# Reading a nanobody interface on a bacterial response regulator

The most distinctive residue at this site is a phenylalanine in a strand of the target, next to a cysteine and close to two small alanines. Together they form a mostly nonpolar patch, bordered by helices that carry several acidic side chains. The target is a response regulator from Gammaproteobacteria, a member of a family that bacteria use to turn signals into cellular responses. The binder is a nanobody, a single antibody domain of 119 residues.

No measured binding data enter this document: every structure and every effect on binding is a prediction.

Target sequence: MAKEYILCVDDDRTILMSLRAQLKRQYGERYSYEIAESAEEAWEIIEDAFADGDKVDVVISDWLMPEVKGDQFLIDLHGKYPEIIKIMLTGQADQVAIERSERDANLAACFSKPWTVADIAEAIEHAKLEKIA

Starting nanobody sequence: QVKLQESGGGLVQPGESLTLSCAVSVRDVRKMSLGWYRQAPGKQREMVASISSDGSTNYLDSVKGRFTVSRDNTKNTVKLQMNSLKPEDTAIYYCNAEFSVGGWSKDYWGQGTQVTVSS

In silico complex, binder last:
């Protein structure tokens, strides 16, 4: 059976470990849970998963990361893998830039920190219903 | 993609009634807010009636008491009963659905249906 992944991307490993733990509590064995500390690492994980015949179902990315901003990462991801559900987590970022990213990356949602996993899960489920409509 | 399809518009005389209906192409509208907006020529689109996921309703003051919004979550529809229609109710009526979670929201719109009340 092909594995389905939720990938979390943030340069802060403490946030990544917390988010992964909460998602695992929410979804259990439904997914495999991966973390990446950069866009470069995220791309390696995504490409390896698809090369292995697996699927990345959801990518949850922070806005501000060194080297490659999360919005550009998600925009590029949409260009290559439009079926992946994309969620952005942000601090107190520029609202105009968020609106552009939402459109250009086709975000399922964008949440301010502190976020809740319940809200993230609800956005994922809505995005899934939208895809099959 | 979520699609909204309005029906029930038309030409009527003042004082008559119309029922608008909107089908929302999702599996489950229960978590969405549904509503109706209208736009007359040369005017801004305005909210006419809304019905939230918990059933709470809001109305534009000028239609209060004459219009009633309702939803059927098993058929994924929202309806607008328009009674005592007046020429100023003439407009294109748009169905709207809104999904909101954690301070984030997304709106979906229909293509609109014309309601014309003769003067």
């Amino acid at each position: 059976m092909a594995k389905e992944y939720i990938l979390c991307v943030d340069d802060d490993r403490t946030i990544l470990m917390s988010l992964r733990a909460q998602l695992k509590r929410q979804y259990g064995e439904r997914y495999s849970y991966e973390i990446a500390e950069s866009a470069e690492e995220a791309w390696e994980i995504i490409e390896d998963a698809f090369a292995d015949g697996d699927k990345v179902d959801v990518v949850i990315s922070d806005w501000l990361m060194p080297e490659v901003k999360g919005d550009q990462f998600l925009i590029d991801l949409h260009g290559k893998y439009p079926e992946i559900i994309k969620i952005m987590l942000t601090g107190q970022a520029d609202q105009v830039a968020i609106e552009r990213s939402e459109r250009d990356a086709n975000l399922a949602a964008c949440f301010s920190k502190p976020w809740t996993v319940a809200d993230i899960a609800e956005a994922i489920e809505h995005a899934k219903l939208e895809k099959i409509a | 993609q979520v699609k909204l399809q309005e029906s029930g518009g038309g030409l009527v005389q003042p004082g008559e009634s119309l029922t608008l209906s909107c089908a929302v192409s999702v599996r489950d509208v229960r978590k969405m807010s549904l509503g109706w907006y209208r736009q007359a020529p040369g005017k801004q689109r305005e909210m006419v009636a809304s019905i939230s996921s918990d059933g709470s309703t809001n109305y534009l003051d000028s239609v209060k008491g004459r219009f009633t919004v309702s939803r059927d979550n098993t058929k994924n529809t929202v309806k607008l009963q328009m009674n005592s229609l007046k020429p100023e109710d003439t407009a294109i009526y748009y169905c709207n659905a809104e999904f909101s979670v954690g301070g984030w929201s997304k709106d979906y719109w229909g293509q609109g249906t014309q309601v014309t009340v003769s003067s």

Residues are numbered sequentially along each chain, so the nanobody numbers do not follow an antibody scheme.

The phenylalanine is target Phe111, and its neighbors are Cys110, Ala109 and Ala108. In the starting model, the third binding loop (CDR3) of the nanobody did most of the work. Its Trp104 lay against this patch and hydrogen-bonded to target Glu102. Val101 met Phe111, Asp119 and Glu122, while Phe99 met Glu122, Ala123 and His126. Farther along, binder Lys106 formed a salt bridge with target Glu130, and binder Tyr108 hydrogen-bonded to His126 and Glu130. The first loop (CDR1) added Arg27, against Leu129 and Ile132, and Met32, against His126. At the nanobody's first residue, the Gln1 backbone bonded to the backbone of Glu130.

Each trial below made one replacement in the best design so far, called the reference.

## 1. Ser105Thr

The first replacement was Ser105Thr, in CDR3 between Trp104 and Lys106. The serine had no steady contact with the target.

Carrying Ser105Thr, the binder was predicted to attach about as firmly as the reference. The threonine made no steady contact either. Both side chains are small and carry a hydroxyl, so a mild change away from the target probably had little to alter. The starting design remained the reference.

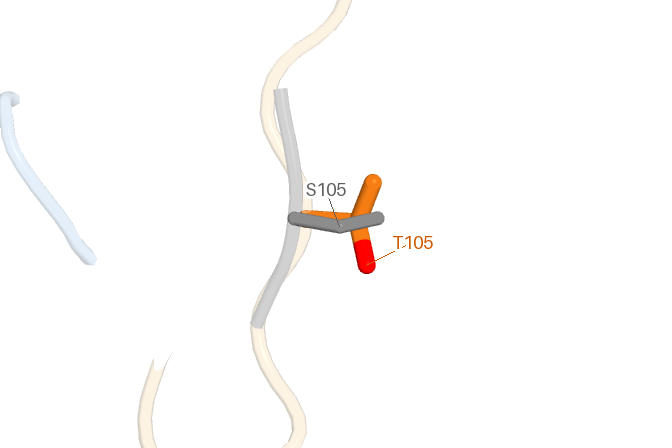
Close-up of Ser105Thr, with the old side chain in gray and the new one in orange; no target residue, which would be blue, is close enough to be drawn. Dashes in these pictures mark polar contacts in a single prediction; the text counts only contacts that most of the models share.

## 2. Phe99Val

Phe99Val changed a CDR3 residue whose ring rested on target Glu122, Ala123 and His126.

The replacement was predicted to be unfavorable for binding, by a plain margin. The model did not settle on a reliable placement for the valine, so its contacts cannot be read. Valine is smaller and has no aromatic ring, and the likely cost was lost cover over these three target residues. The reference was unchanged.

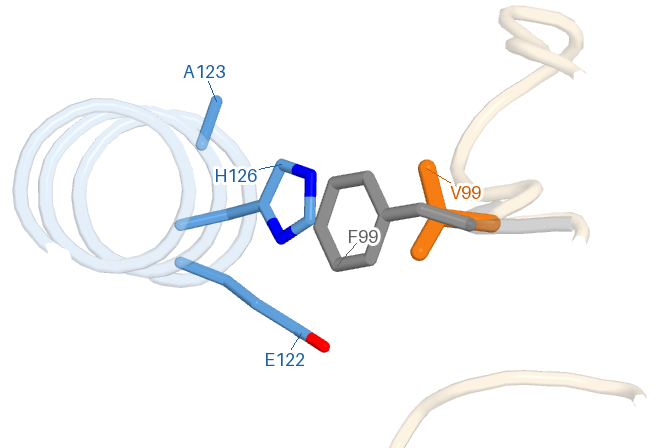
Close-up of Phe99Val, laid onto the earlier design's pose, with target Glu122, Ala123 and His126.

## 3. Trp104Leu

Trp104Leu tested the large CDR3 side chain on the nonpolar patch. The tryptophan covered target Ala108, Ala109, Cys110 and Phe111, and both touched and hydrogen-bonded to Glu102.

With Trp104Leu introduced, the expected result was plainly looser binding. No dependable position emerged for the leucine. It is nonpolar, as the patch would seem to ask, but it is smaller than tryptophan and its side chain cannot hydrogen-bond. Either shortfall could have contributed. The starting design was kept.

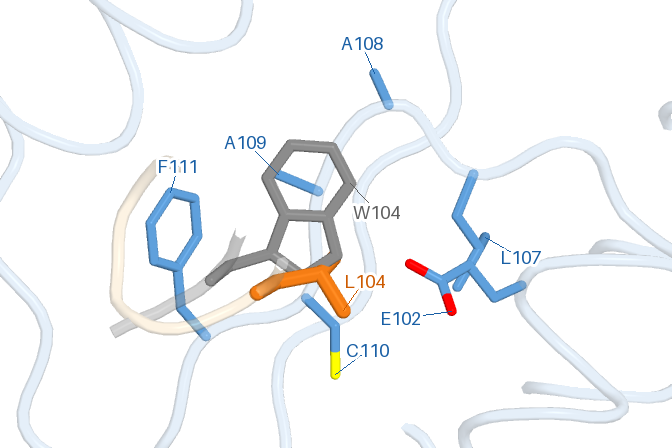
Close-up of Trp104Leu, with target Glu102, Leu107, Ala108, Ala109, Cys110 and Phe111.

## 4. Val26Leu

Val26Leu moved to CDR1, where the valine only grazed target Ala133, the last residue of the target chain.

For the variant Val26Leu, predicted affinity showed a large gain. The leucine now lay against target Leu129, and the backbone of binder Gln1 formed a hydrogen bond with the backbone of Ala133. A longer nonpolar side chain meeting a nonpolar leucine is a sensible source of the gain, though the share owed to the new Gln1 bond cannot be separated. Val26Leu was carried forward, and the design containing it became the reference.

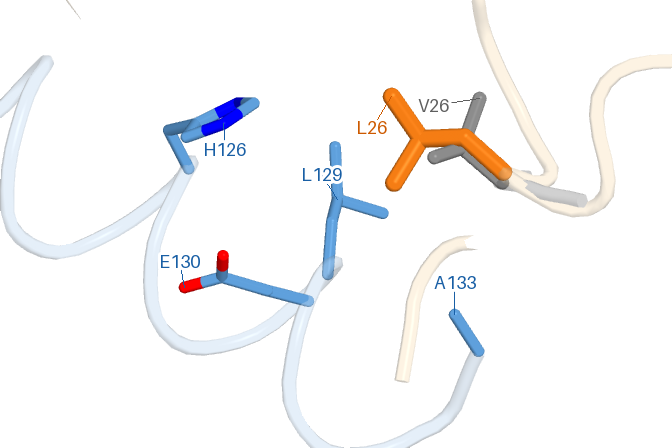
Close-up of Val26Leu, with target His126, Leu129, Glu130 and Ala133.

## 5. Glu98Arg

Glu98Arg reversed a charge at the start of CDR3. The glutamate had no steady contact with the target.

Carrying Glu98Arg, the binder was predicted to attach far less firmly. The arginine could not be placed with confidence. Because the original side chain was not touching the target, the contacts do not explain so large a loss. An effect within the nanobody itself is possible, but nothing here shows it. The reference still carried Leu26 and kept Glu98.

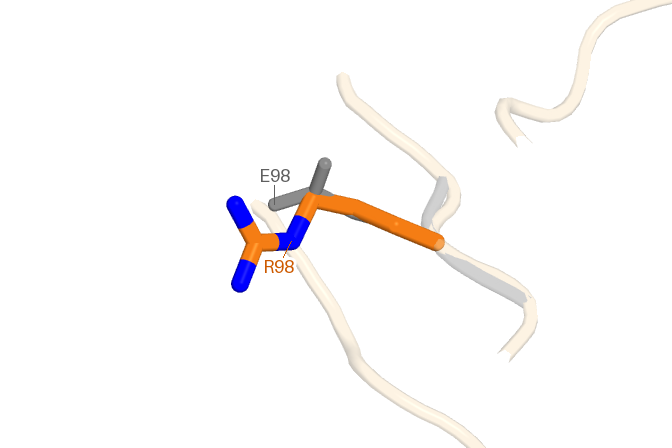
Close-up of Glu98Arg, laid onto the earlier design's pose; no target residue is close enough to be drawn.

## 6. Ser100Pro

Ser100Pro altered the CDR3 residue between Phe99 and Val101. The serine came only lightly near target Glu122.

This replacement was predicted to be strongly unfavorable for binding. The proline's position was too uncertain to interpret. So slight a contact could hardly account for the loss. Proline restricts the backbone, and it may have disturbed the loop that presents the neighboring side chains. The reference was unchanged.

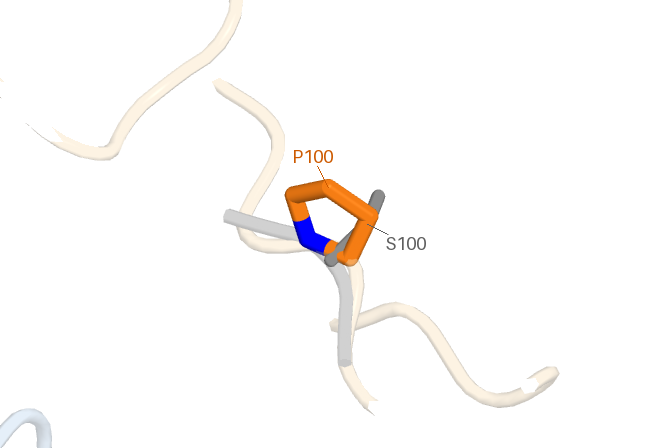
Close-up of Ser100Pro; no target residue is close enough to be drawn.

## 7. Leu26Phe

Leu26Phe returned to the CDR1 position where the reference had a leucine against target Leu129.

With Leu26Phe in place, the expected result was plainly looser binding. The phenylalanine touched more of the target, meeting His126, Leu129 and Glu130, and binder Trp104 regained a hydrogen bond to Glu102. Binder Met32, however, lost its contact with His126. The bulkier ring may have crowded that neighbor, so that wider contact at one position did not pay for the disturbance. Leu26 stayed in the reference.

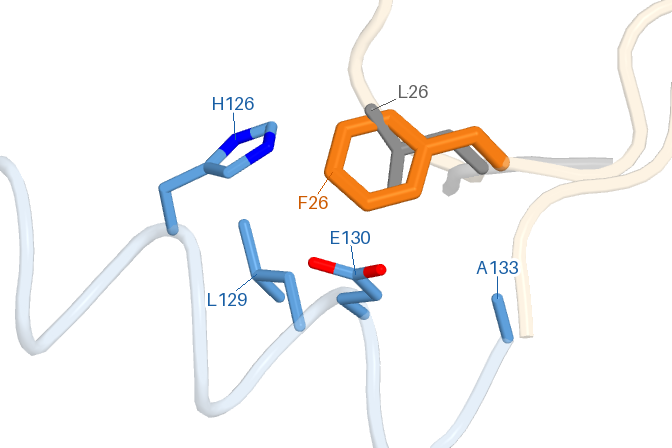
Close-up of Leu26Phe, with target His126, Leu129, Glu130 and Ala133.

## 8. Trp104Lys

Trp104Lys put a positive charge where the reference had its large aromatic side chain. In that reference, Trp104 covered target Ala108, Ala109, Cys110 and Phe111.

For the variant Trp104Lys, predicted affinity showed a large loss. The model offered no trustworthy placement for the lysine. A charged side chain is poorly suited to a patch of alanine, cysteine and phenylalanine, and the acidic Glu102 nearby was evidently not enough to make up for that. Trp104 was retained.

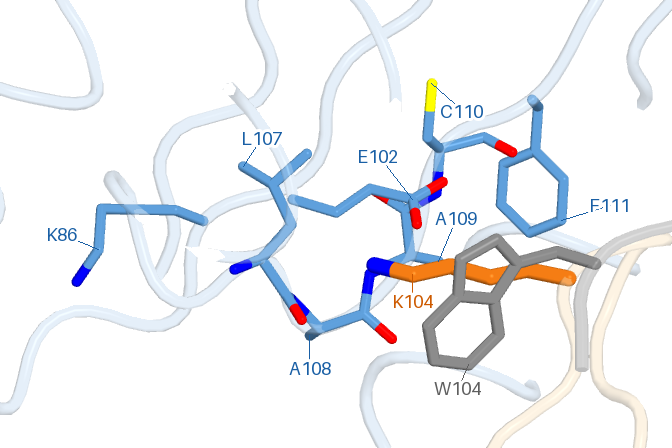
Close-up of Trp104Lys, laid onto the earlier design's pose, with target Lys86, Glu102, Leu107, Ala108, Ala109, Cys110 and Phe111.

## 9. Phe99Tyr

Phe99Tyr kept the aromatic ring and added a hydroxyl. The phenylalanine rested on target Glu122, Ala123 and His126.

Carrying Phe99Tyr, the binder was predicted to attach less firmly, by a plain margin. The tyrosine side chain hydrogen-bonded to both the side chain and the backbone of Glu122 and still touched His126, but contact with Ala123 was gone. Binder Trp104 also bonded to Glu102. The added polarity may have pulled the ring from its nonpolar contact, a cost the new hydrogen bonds did not cover. Phe99 remained in the reference.

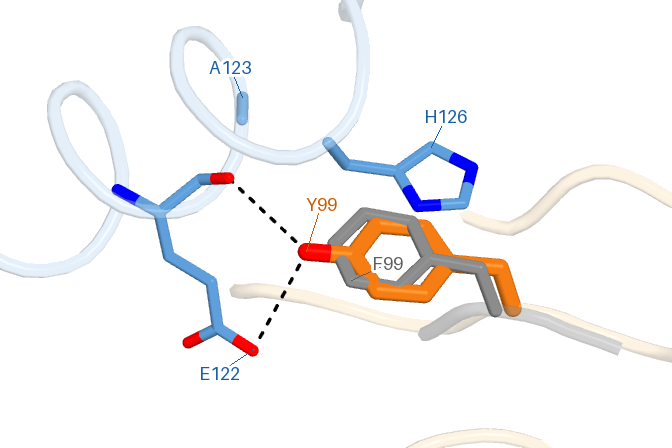
Close-up of Phe99Tyr, with target Glu122, Ala123 and His126.

## 10. Gly102Leu

Gly102Leu added a sizeable side chain to a CDR3 residue that had none. The glycine passed close to target Phe111 and Asp119 with only slight contact.

Gly102Leu was predicted to be strongly unfavorable for binding. Its new side chain had no confidently modeled location. The likeliest reason is size: a leucine may not fit where the loop runs so near the target. The glycine was kept.

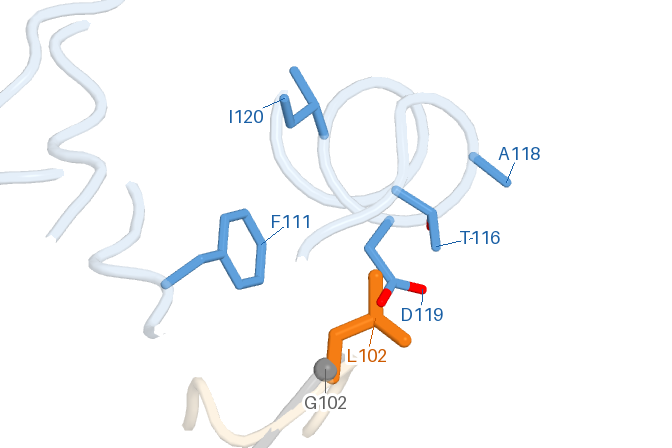
Close-up of Gly102Leu, laid onto the earlier design's pose, with target Phe111, Thr116, Ala118, Asp119 and Ile120.

## 11. Phe99Met

Phe99Met replaced the ring with a flexible, nonpolar chain. Again, the phenylalanine it removed rested on target Glu122, Ala123 and His126.

With Phe99Met introduced, the expected result was much looser binding. The methionine's contacts remained unresolved. Methionine is nonpolar and fairly long, so greasiness and reach alone do not seem to meet the need here; the missing aromatic ring is the plainest difference. The reference did not change.

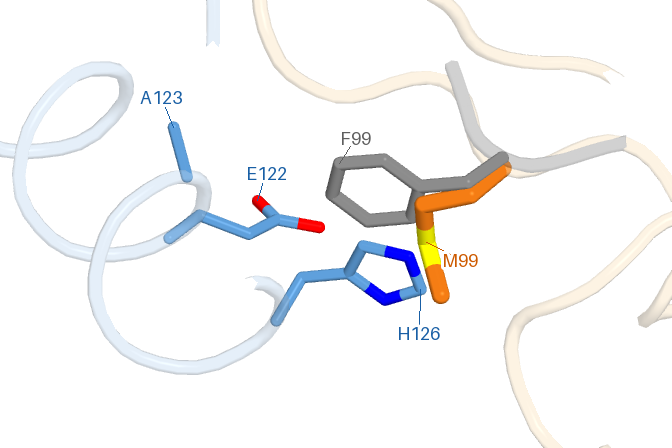
Close-up of Phe99Met, laid onto the earlier design's pose, with target Glu122, Ala123 and His126.

## 12. Val101Leu

Val101Leu lengthened a nonpolar CDR3 side chain that touched target Phe111, Asp119 and Glu122.

For the variant Val101Leu, predicted affinity showed a large loss. The leucine did not take up a position that could be trusted. Since both residues are nonpolar, the difference in size and shape is the probable cause, which suggests limited room here. Val101 stayed.

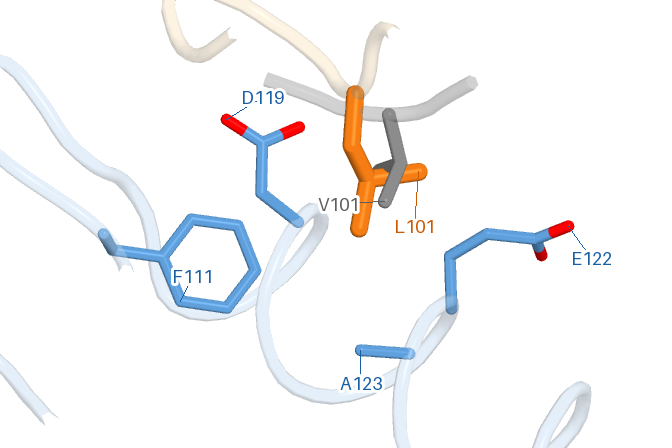
Close-up of Val101Leu, with target Phe111, Asp119, Glu122 and Ala123.

## 13. Tyr108Arg

Tyr108Arg exchanged an aromatic residue near the end of CDR3 for a positively charged one. The tyrosine hydrogen-bonded to target His126 and Glu130 and also lay against Glu130.

Carrying Tyr108Arg, the binder was predicted to attach far less firmly. No firm contacts could be assigned to the arginine. An attraction to the acidic Glu130 might have been hoped for, but charge apparently did not replace what the tyrosine supplied through its ring and hydroxyl. Tyr108 was retained.

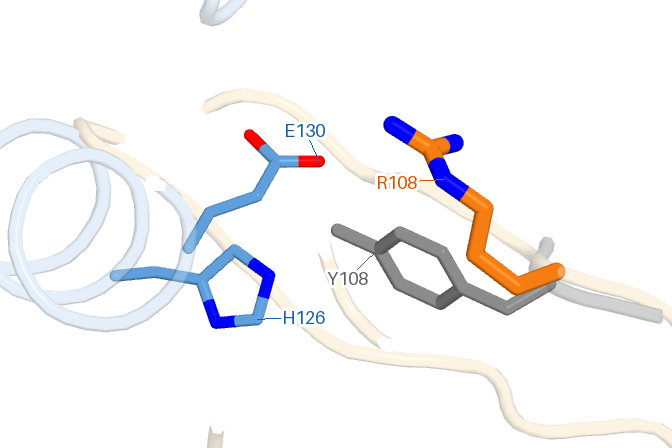
Close-up of Tyr108Arg, laid onto the earlier design's pose, with target His126 and Glu130.

## 14. Gly102Pro

Gly102Pro tried a compact but rigid residue at the glycine that skimmed target Phe111 and Asp119.

The replacement was predicted to be unfavorable for binding, by a plain margin. The proline rested on Asp119, and binder Asp28, in CDR1, came against target Leu129. These added contacts did not bring a gain. Proline limits backbone freedom and adds bulk, and either may have upset the loop. The reference kept Gly102.

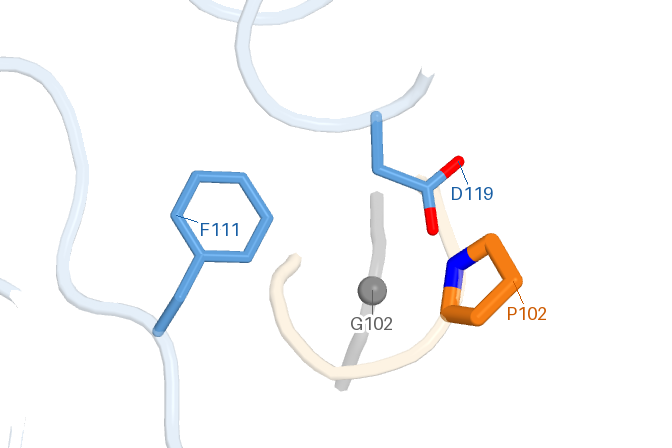
Close-up of Gly102Pro, with target Phe111 and Asp119.

## 15. Trp104Glu

Trp104Glu placed a negative charge on the nonpolar patch, in place of the tryptophan covering target Ala108, Ala109, Cys110 and Phe111.

With Trp104Glu introduced, the expected result was much looser binding. The glutamate lacked a well-defined pose. It would have brought a charge to a nonpolar surface and a like charge toward target Glu102, both reasonable grounds for the loss. Trp104 stayed in the reference.

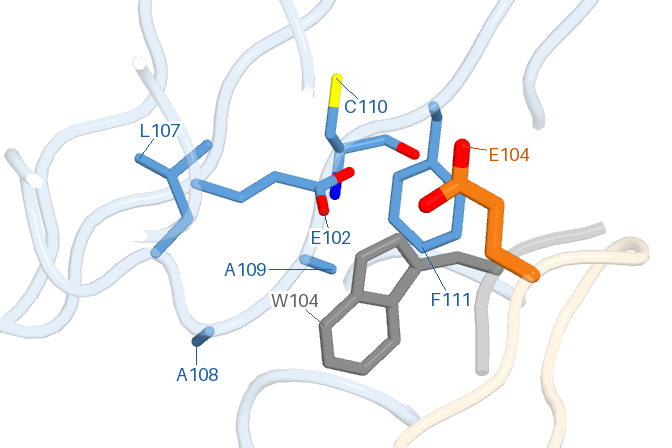
Close-up of Trp104Glu, laid onto the earlier design's pose, with target Glu102, Leu107, Ala108, Ala109, Cys110 and Phe111.

## 16. Met32Leu

Met32Leu exchanged one nonpolar CDR1 side chain for another. The methionine lay against target His126.

For the variant Met32Leu, predicted affinity showed a plain gain. Yet the leucine touched His126 only lightly, less than the methionine had, so the contacts do not explain the improvement. Leucine is less flexible than methionine, which may have helped, but that is only a possibility. Met32Leu was carried forward alongside Val26Leu.

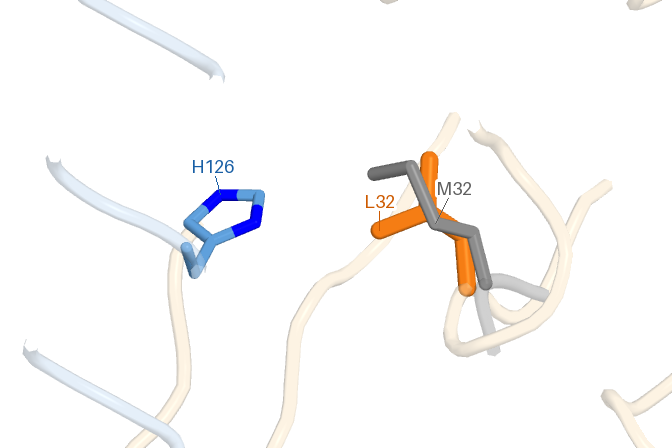
Close-up of Met32Leu, with target His126.

## The final design

The best design overall carried two replacements, Val26Leu and Met32Leu, both in CDR1. Its predicted binding was far better than that of the starting nanobody, and its interface was modeled with confidence.

Final nanobody sequence: QVKLQESGGGLVQPGESLTLSCAVSLRDVRKLSLGWYRQAPGKQREMVASISSDGSTNYLDSVKGRFTVSRDNTKNTVKLQMNSLKPEDTAIYYCNAEFSVGGWSKDYWGQGTQVTVSS

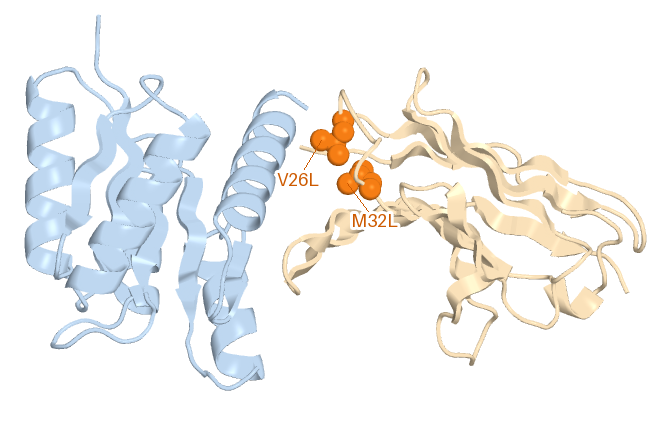
The whole final complex, with the target in pale blue, the binder in pale orange, and the side chains that differ from the start shown as orange spheres.

## What this target wants from a binder

The predictions favor a large aromatic side chain at binder position 104, set against target Ala108, Ala109, Cys110 and Phe111. Leucine there was worse than tryptophan, and either charge was far worse. The hydrogen bond to Glu102 appeared in some weaker variants too, so it is not a reliable sign of improvement by itself.

At position 99, they favor phenylalanine against Glu122, Ala123 and His126. Valine and methionine lacked the ring, while tyrosine kept it but added polarity; all three lost ground. Position 108 favored tyrosine over arginine beside His126 and Glu130, though no other aromatic residue was tried.

The CDR3 stretch between these anchors seems to tolerate little change. The predictions favor valine at 101 and glycine at 102, and advise against added bulk at either. They also favor serine over proline at 100 and glutamate over arginine at 98, although the contacts leave the latter preference unexplained. Threonine at 105 was neutral.

In CDR1, a mid-sized nonpolar side chain looks best at position 26: leucine reached target Leu129 and outdid both valine and phenylalanine. Leucine also outdid methionine at 32, for reasons that remain unclear. Binder Lys106, paired with target Glu130, and Arg27, against Ile132, were never varied; keeping them is prudent, but their importance is untested.

The broader lesson is that more contacts did not guarantee better predicted binding. Fit, and leaving neighboring residues undisturbed, appeared to matter as much.